Biochemist: The target is a LytTr DNA-binding domain-containing protein from Bacteroidota, possibly just one domain of it, and the binder is a nanobody of 112 residues.

Target sequence: MTHIRLPGYESPVLINSILWMEGEANYTRIHHVDGCVSLVTKPLNYFTSFAGLVRVHRSAIVNSVYVHRLAYTKGRWGWVYLVNGKVVAVSRTYLPLLISLFPHGPIEEAM

Starting nanobody: EVQLVESGGGLVQAGGSLRLSCVASGITLSGLILAWYRQPPGNERDWVATIVGSITMYADSVKGRFTVSRDNAKNTLYLQMNSLEPEDTATYYCWDNPRRIWGQGTLVTVSS

Structure prediction before any mutation:
Amino acid sequence: MTHIRLPGYESPVLINSILWMEGEANYTRIHHVDGCVSLVTKPLNYFTSFAGLVRVHRSAIVNSVYVHRLAYTKGRWGWVYLVNGKVVAVSRTYLPLLISLFPHGPIEEAM
Amino acid sequence: EVQLVESGGGLVQAGGSLRLSCVASGITLSGLILAWYRQPPGNERDWVATIVGSITMYADSVKGRFTVSRDNAKNTLYLQMNSLEPEDTATYYCWDNPRRIWGQGTLVTVSS
């Protein structure tokens, strides 16, 4: 699926125009690659069924195509680095999934 | 079977240019999400550039010097490298994001 229809928006949106998403209570803030922000009245879980959109935190989804680096600590918490310089926290629950997506990717132990 | 094969590496003097190619087989590149990485000798692989459809993004260290592009008719991803510096010396890899596969790499050596 290359497009997603956002509630409250007329035109479908290319999935890969989405950089990352932030959950806030009953709505989701969608950060686009071009810097625009869309607000949709759906919880973050609504978006977990779309290919390429990966849950990294209870309050965050990233588009995996824009992740260029994953770093984590011995305590099993981490960060994904997006191509625009944004860094998004990775909670312990989701870190094993992220590591499995980048089997030979850059991994760095952070303090 | 999907394979990525890099080529175009070699020895070049500082200030010079090279164009790297990554040819995909077993798949059509149209709509693919591809990136270039590089691994300097004795160091970890670093991100260089990403292309997603018409969107291109670059690491700060290469902005303005490197250009990523794609030729769908030739099933080929390119990296044009200009104003090369000795710090650009590395094995360069292309990466296919959806399938999580790497090419074999092509060595670029930039002499001072």

How does the starting design sit?

Structural biologist: Every structure and binding outcome here is computed, and none is measured in a laboratory. Numbering runs sequentially along each chain, with no antibody scheme.

The nanobody uses all three CDR loops and its framework. Ile33 in CDR1 rests on the target's Val65. In CDR2, Val52 meets target Asn16 and Tyr66, and Met57 meets target Val83. Framework Trp47 covers target His68 and Val83, while framework Tyr37 hydrogen-bonds to the His68 backbone. Arg100 in CDR3 lies along target Leu101 and hydrogen-bonds to its backbone. This design is our initial baseline, and each variant carries one swap on the baseline of the moment.

Biochemist: What does Val52→Phe do in CDR2?

Structural biologist: It ranks about level, so the baseline stays. The ring keeps target Tyr66 but trades Asn16 for Val83, and the pose shifts. The binder's Ile33 moves from target Val65 to Tyr66, His68 and Val83, its Trp47 leaves Val83, and its Arg100 loses the hydrogen bond. Gains and losses seem to cancel.

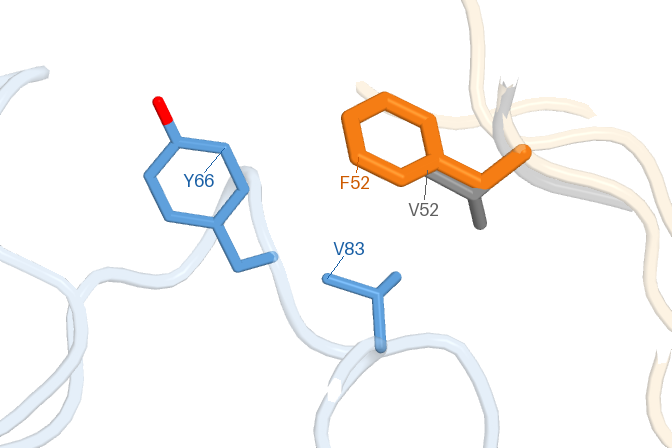
Val52→Phe near target Tyr66 and Val83, with the old binder laid onto the new pose, the old side chain gray, the new one orange and target residues blue. The close-ups each come from a single predicted structure, whose polar contacts are dashed; only those that persist from model to model count as bonds in the text.

Biochemist: And Arg100→Ile, in CDR3?

Structural biologist: That is predicted to weaken binding sharply. Arginine both touches target Leu101 and bonds to its backbone, whereas with isoleucine no reliable pose emerges. A short, branched side chain may lack the reach, and it cannot donate a hydrogen bond.

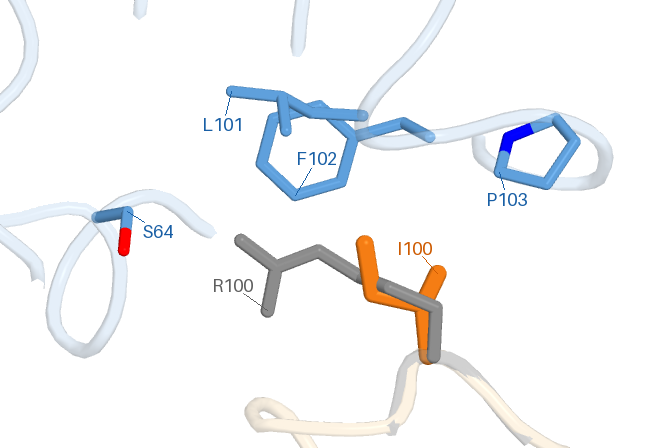
Arg100→Ile laid onto the earlier design's pose, near target Leu101, Phe102 and Pro103.

Biochemist: How does Gly31→Asp fare in CDR1?

Structural biologist: It ranks higher and becomes the baseline. Neither residue touches the target consistently, so contacts don't explain the gain. Replacing a flexible glycine might steady the loop, but that is a guess.

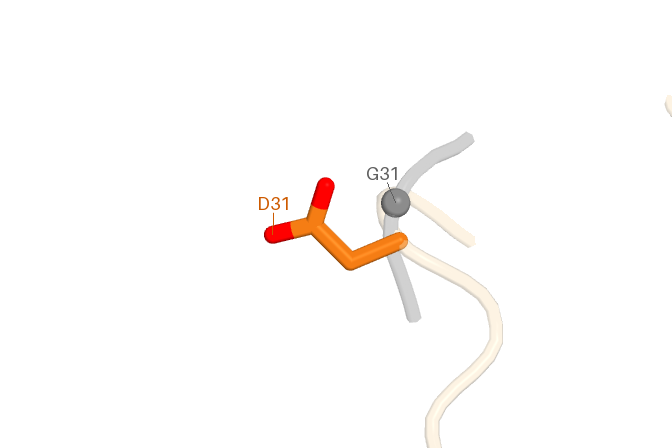
Gly31→Asp, with no target residue close enough to draw.

Biochemist: With Asp31 in place, what about Arg100→Leu?

Structural biologist: The variant scores far below the baseline. Arginine still lies against target Leu101 in this background, though without the hydrogen bond. Leucine touches target Pro103 instead, so a hydrophobic side chain alone apparently cannot replace arginine.

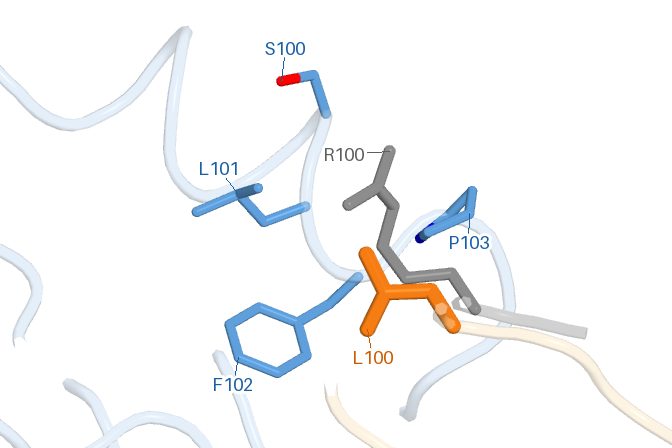
Arg100→Leu near target Ser100, Leu101, Phe102 and Pro103.

Biochemist: Val52→Ile adds one carbon in CDR2. What happens?

Structural biologist: By the model, it is much less likely to bind. The baseline's valine nestles against target Asn16, Val65 and Tyr66, while the isoleucine variant cannot be placed with confidence. Size alone is an unlikely cause, since phenylalanine was tolerated before Asp31 came in. Shape may matter, but the contacts don't settle it.

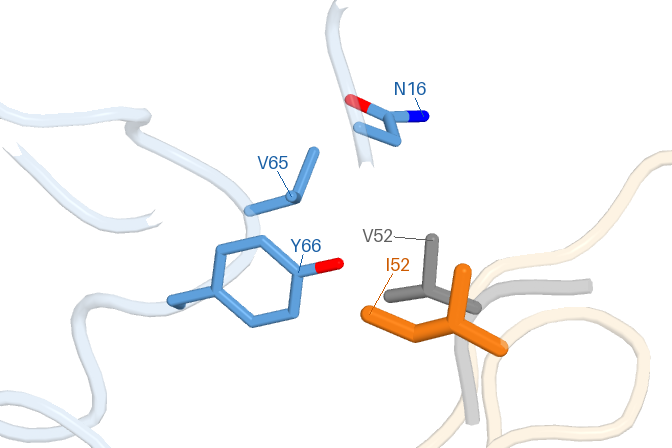
Val52→Ile near target Asn16, Val65 and Tyr66.

Biochemist: What comes of Arg100→Tyr?

Structural biologist: It ranks lower. Tyrosine keeps the contact with target Leu101, bonds to its backbone and also reaches Phe102 and Pro103, while the binder's Trp95 picks up Phe102. These extra contacts don't account for a decline. Arginine's charge or flexibility may matter, and tyrosine's length and polar tip may be why it costs less than isoleucine or leucine.

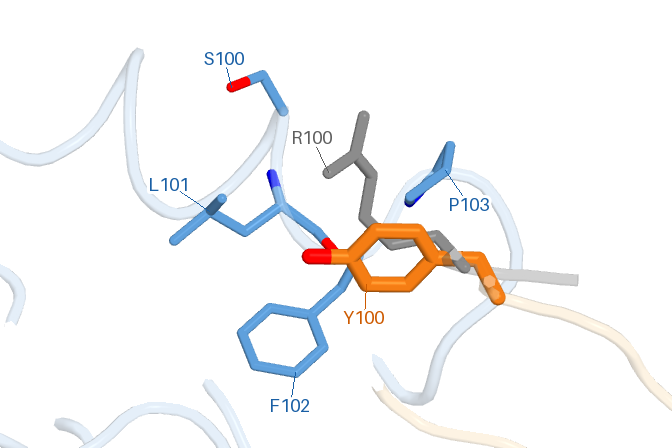
Arg100→Tyr near target Leu101, Phe102 and Pro103.

Biochemist: And Thr50→Pro, in CDR2?

Structural biologist: Predicted binding weakens greatly. Threonine only grazes target Val65 and Val83, yet proline leaves no trustworthy pose. Proline restricts the backbone and lacks an amide hydrogen, so it may distort the strand leading into the loop.

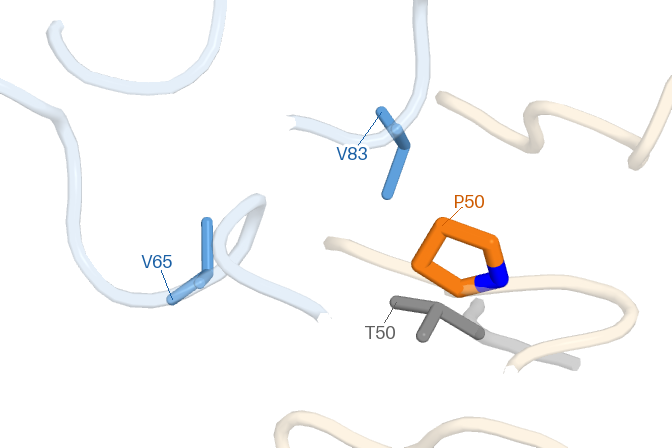
Thr50→Pro near target Val65 and Val83.

Biochemist: Where does Ile55→Val, also in CDR2, come out?

Structural biologist: It scores below the baseline. Isoleucine sits against the target's Val33, which valine, one carbon smaller, only brushes. That carbon probably supplies the reach for hydrophobic packing on this target loop.

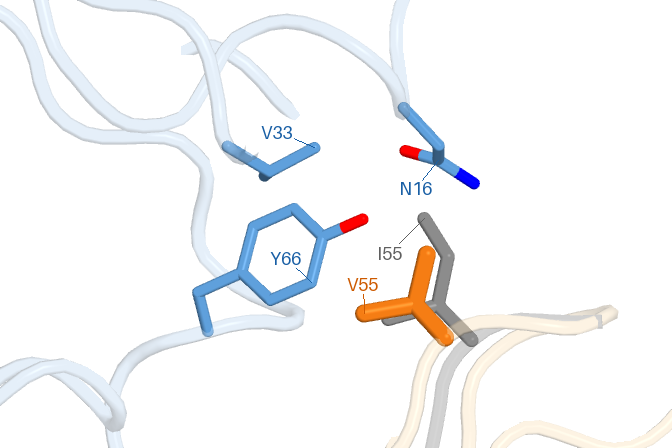
Ile55→Val near target Asn16, Val33 and Tyr66.

Biochemist: What about Arg100→Thr?

Structural biologist: This variant ranks far lower. Where arginine rests on target Leu101, threonine gives no dependable pose. A polar group on a short side chain seems insufficient, which fits the idea that this position needs length too.

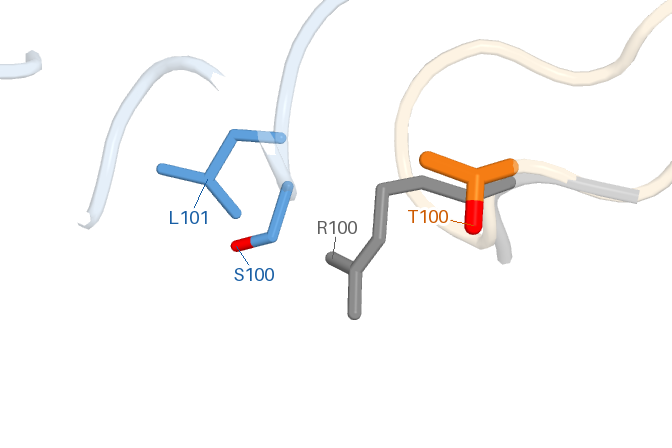
Arg100→Thr laid onto the earlier design's pose, near target Ser100 and Leu101.

Biochemist: What is the effect of Met57→Phe in CDR2?

Structural biologist: It is predicted to strengthen binding, and it joins Asp31 in the baseline. Phenylalanine keeps methionine's contacts with target Val83 and Asn84 and adds target Val33, so the flat ring plausibly bridges two loops.

The pose also shifts. The binder's Ile33 gains target Asn16 and Tyr66, and its Ile55 gains Asp34. Meanwhile its Tyr37 loses the bond to target His68, its Val52 leaves Asn16, and its Arg100 stops packing on Leu101. The benefit may come from this whole rearrangement.

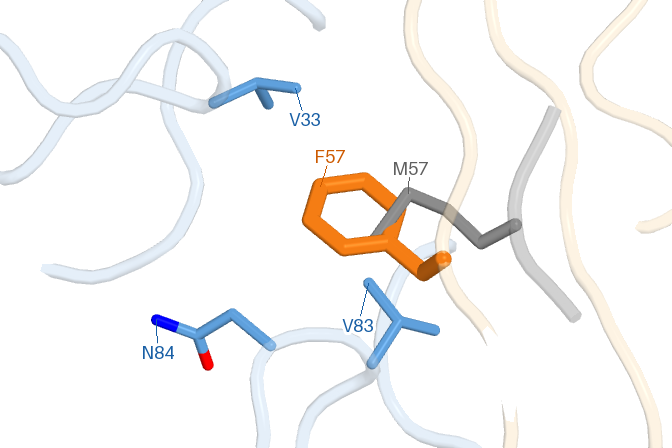
Met57→Phe near target Val33, Val83 and Asn84.

Biochemist: How does Asn97→Gln compare, in CDR3?

Structural biologist: Predicted binding is about unchanged, and the swap isn't kept. Asparagine touches target Val65 and hydrogen-bonds to its backbone. The longer glutamine bonds to target Ser64 instead, and the binder's Phe57 loses target Val33. That particular backbone bond looks replaceable.

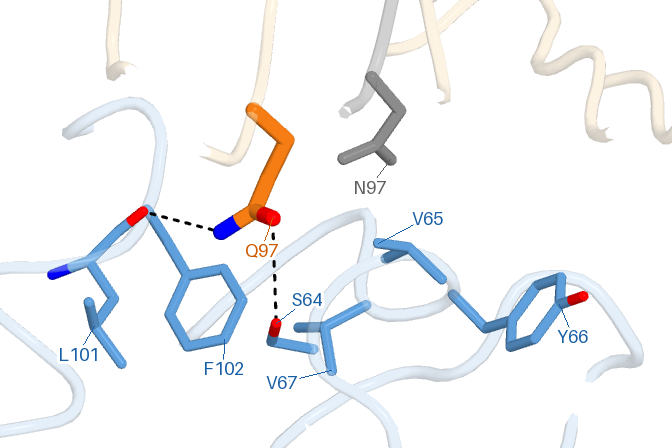
Asn97→Gln near target Ser64 and Val65.

Biochemist: And Phe57→Val?

Structural biologist: The model rates it less likely to bind. Valine holds only target Val83, giving up Val33 and Asn84. As the pose shifts, the binder's Ile33 and Ile55 lose the contacts that came with phenylalanine. Its Tyr37 regains the bond to target His68 and meets Pro103, and its Glu44 forms a salt bridge with target Arg69, but these apparently don't compensate.

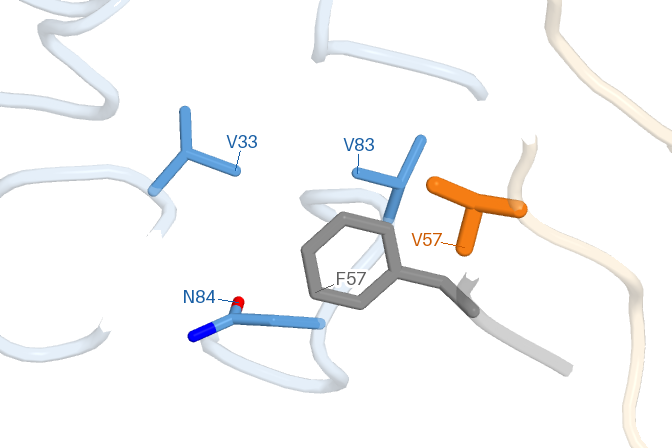
Phe57→Val near target Val33, Val83 and Asn84.

Biochemist: What does Thr50→Glu do?

Structural biologist: It ranks below the baseline. Both residues pack against target Val83, a hydrophobic neighbour that probably suits a charged group poorly. The binder's Phe57 gains target Tyr66 and its Trp102 gains Gly105, but its Ile33 loses target Asn16 and Tyr66, and its Ile55 loses Asp34.

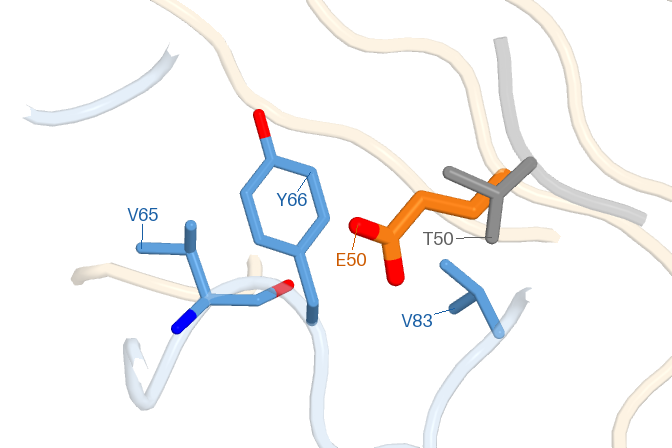
Thr50→Glu near target Val65, Tyr66 and Val83.

Biochemist: What about Asn97→Val?

Structural biologist: It scores above the baseline and is carried forward with Asp31 and Phe57. Valine gives up the backbone hydrogen bond but stays against target Val65. Two nonpolar side chains may pair better here, since burying an amide means stripping away its water. That would fit glutamine, another amide, bringing no gain.

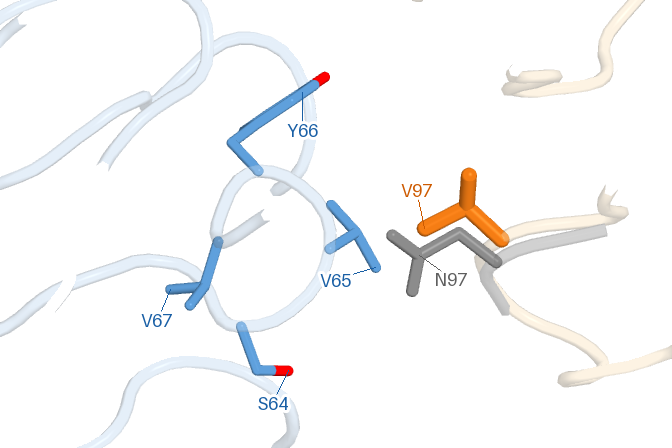
Asn97→Val near target Ser64, Val65 and Tyr66.

Biochemist: How does Phe57→Leu fare?

Structural biologist: It is predicted to weaken binding substantially. Leucine keeps target Val83 and picks up Tyr66, but misses Val33 and Asn84. The pose shifts, and the binder's Ile33 and Ile55 again lose the contacts gained with phenylalanine, although its Val52 returns to target Asn16 and its Arg100 packs on Leu101. As with valine, an aliphatic side chain seems unable to bridge the two loops.

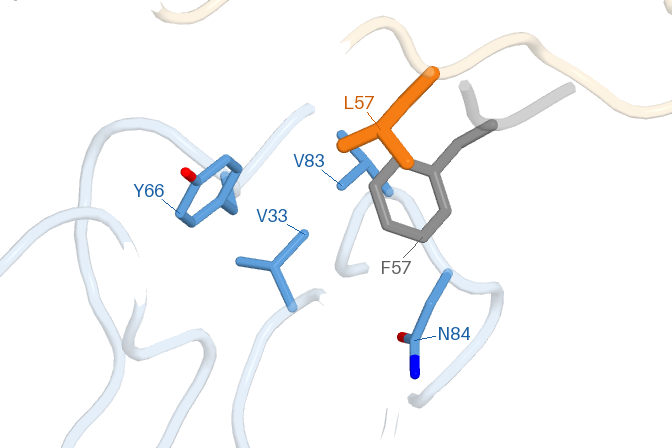
Phe57→Leu near target Val33, Tyr66, Val83 and Asn84.

Biochemist: And the nanobody's Ile33→Thr, in CDR1?

Structural biologist: It scores about the same, so isoleucine stays. Threonine retains target Val65 but drops Asn16 and Tyr66. The binder's Phe57 trades target Asn84 for Tyr66, its Ile55 loses Asp34, and its Arg100 packs on Leu101. A smaller branched residue seems acceptable, perhaps because Val65 remains covered.

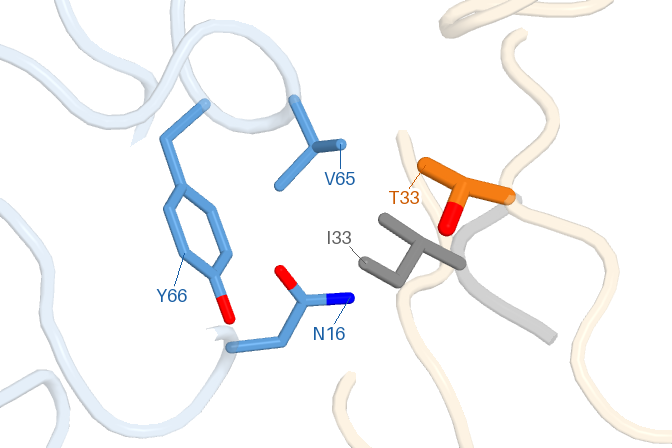
Ile33→Thr near target Asn16, Val65 and Tyr66.

Biochemist: What happens next door, with Leu34→Asn?

Structural biologist: The variant ranks lower. Neither side chain makes lasting contact with the target, so the interface offers no explanation. This position usually points into a nanobody's core, where a polar residue might loosen the support for CDR1.

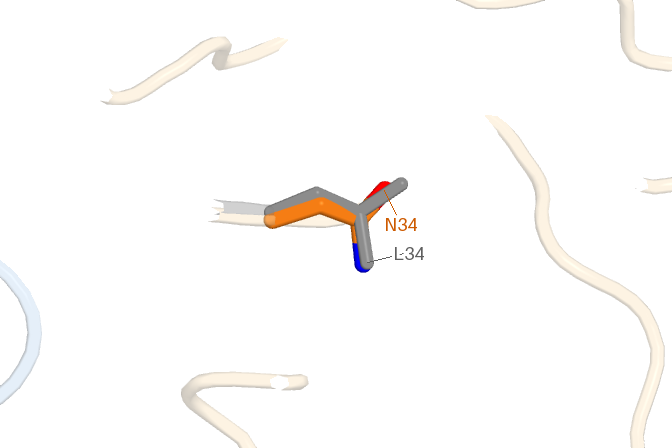
Leu34→Asn, with no target residue near enough to show.

Biochemist: What about Ile33→Trp?

Structural biologist: It is far less likely to bind, by the model. Of isoleucine's partners on the target, tryptophan keeps only Asn16, losing Val65 and Tyr66. The large ring probably cannot fit against that helix. Alongside the threonine result, this points to Val65 as the more important partner.

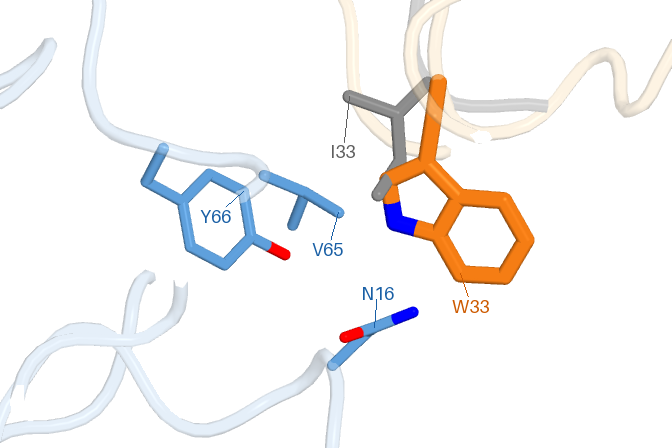
Ile33→Trp near target Asn16, Val65 and Tyr66.

Biochemist: And Phe57→Trp?

Structural biologist: It scores far below the baseline. Tryptophan keeps target Val33, Val83 and Asn84 and adds Tyr66, while the binder's Tyr37 loses target Pro106. Those changes hardly explain so large a drop. The bigger ring may sit awkwardly, so bridging the loops is apparently not enough without the matching size.

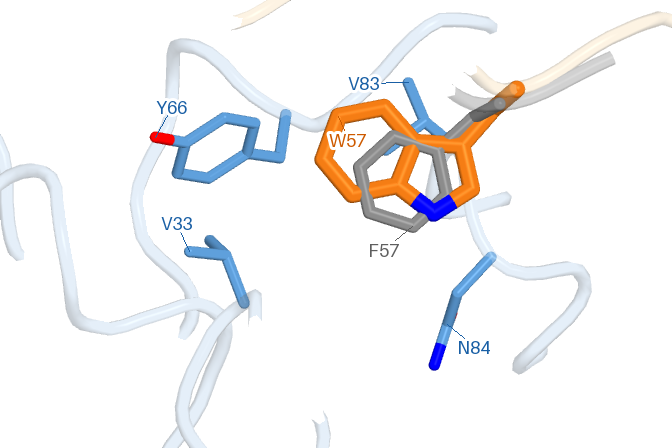
Phe57→Trp near target Val33, Tyr66, Val83 and Asn84.

Biochemist: Which design comes out best overall?

Structural biologist: The one carrying Gly31→Asp, Met57→Phe and Asn97→Val. It ranks far higher than the start, and its interface is predicted with confidence.

Final nanobody: EVQLVESGGGLVQAGGSLRLSCVASGITLSDLILAWYRQPPGNERDWVATIVGSITFYADSVKGRFTVSRDNAKNTLYLQMNSLEPEDTATYYCWDVPRRIWGQGTLVTVSS

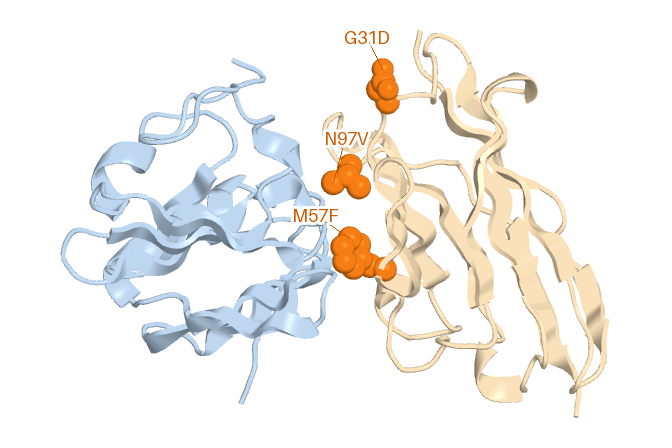
The whole final complex, with the target pale blue, the binder pale orange and the side chains that differ from the start as orange spheres.

Biochemist: So what does this target want from a binder?

Structural biologist: The predictions favor closely fitted, mostly hydrophobic side chains. On the target's helix, Val65 takes the binder's Ile33, Val97 and Pro98, and Tyr66 takes its Ile33 and Val52. Binder positions 33 and 97 suit compact, branched residues, with nonpolar valine preferred over an amide at 97.

Across the target's loops at Val33 and Val83, the predictions favor phenylalanine at binder position 57, isoleucine at 55 and a small, uncharged threonine at 50. The framework adds Trp47 on target His68 and Val83, and Tyr37 on target Pro106, though neither binder residue is varied. At binder position 100, long, polar arginine does best, and in the final design it bonds to the backbone of target Leu101. Away from the interface, the binder's Asp31 and Leu34 are favored.

On the binder, the predictions argue against tryptophan at 33 or 57, valine or leucine at 57, isoleucine at 52, valine at 55, proline or glutamate at 50, asparagine at 34, and short or purely hydrophobic residues at 100. Extra contacts alone do not reliably improve predicted binding.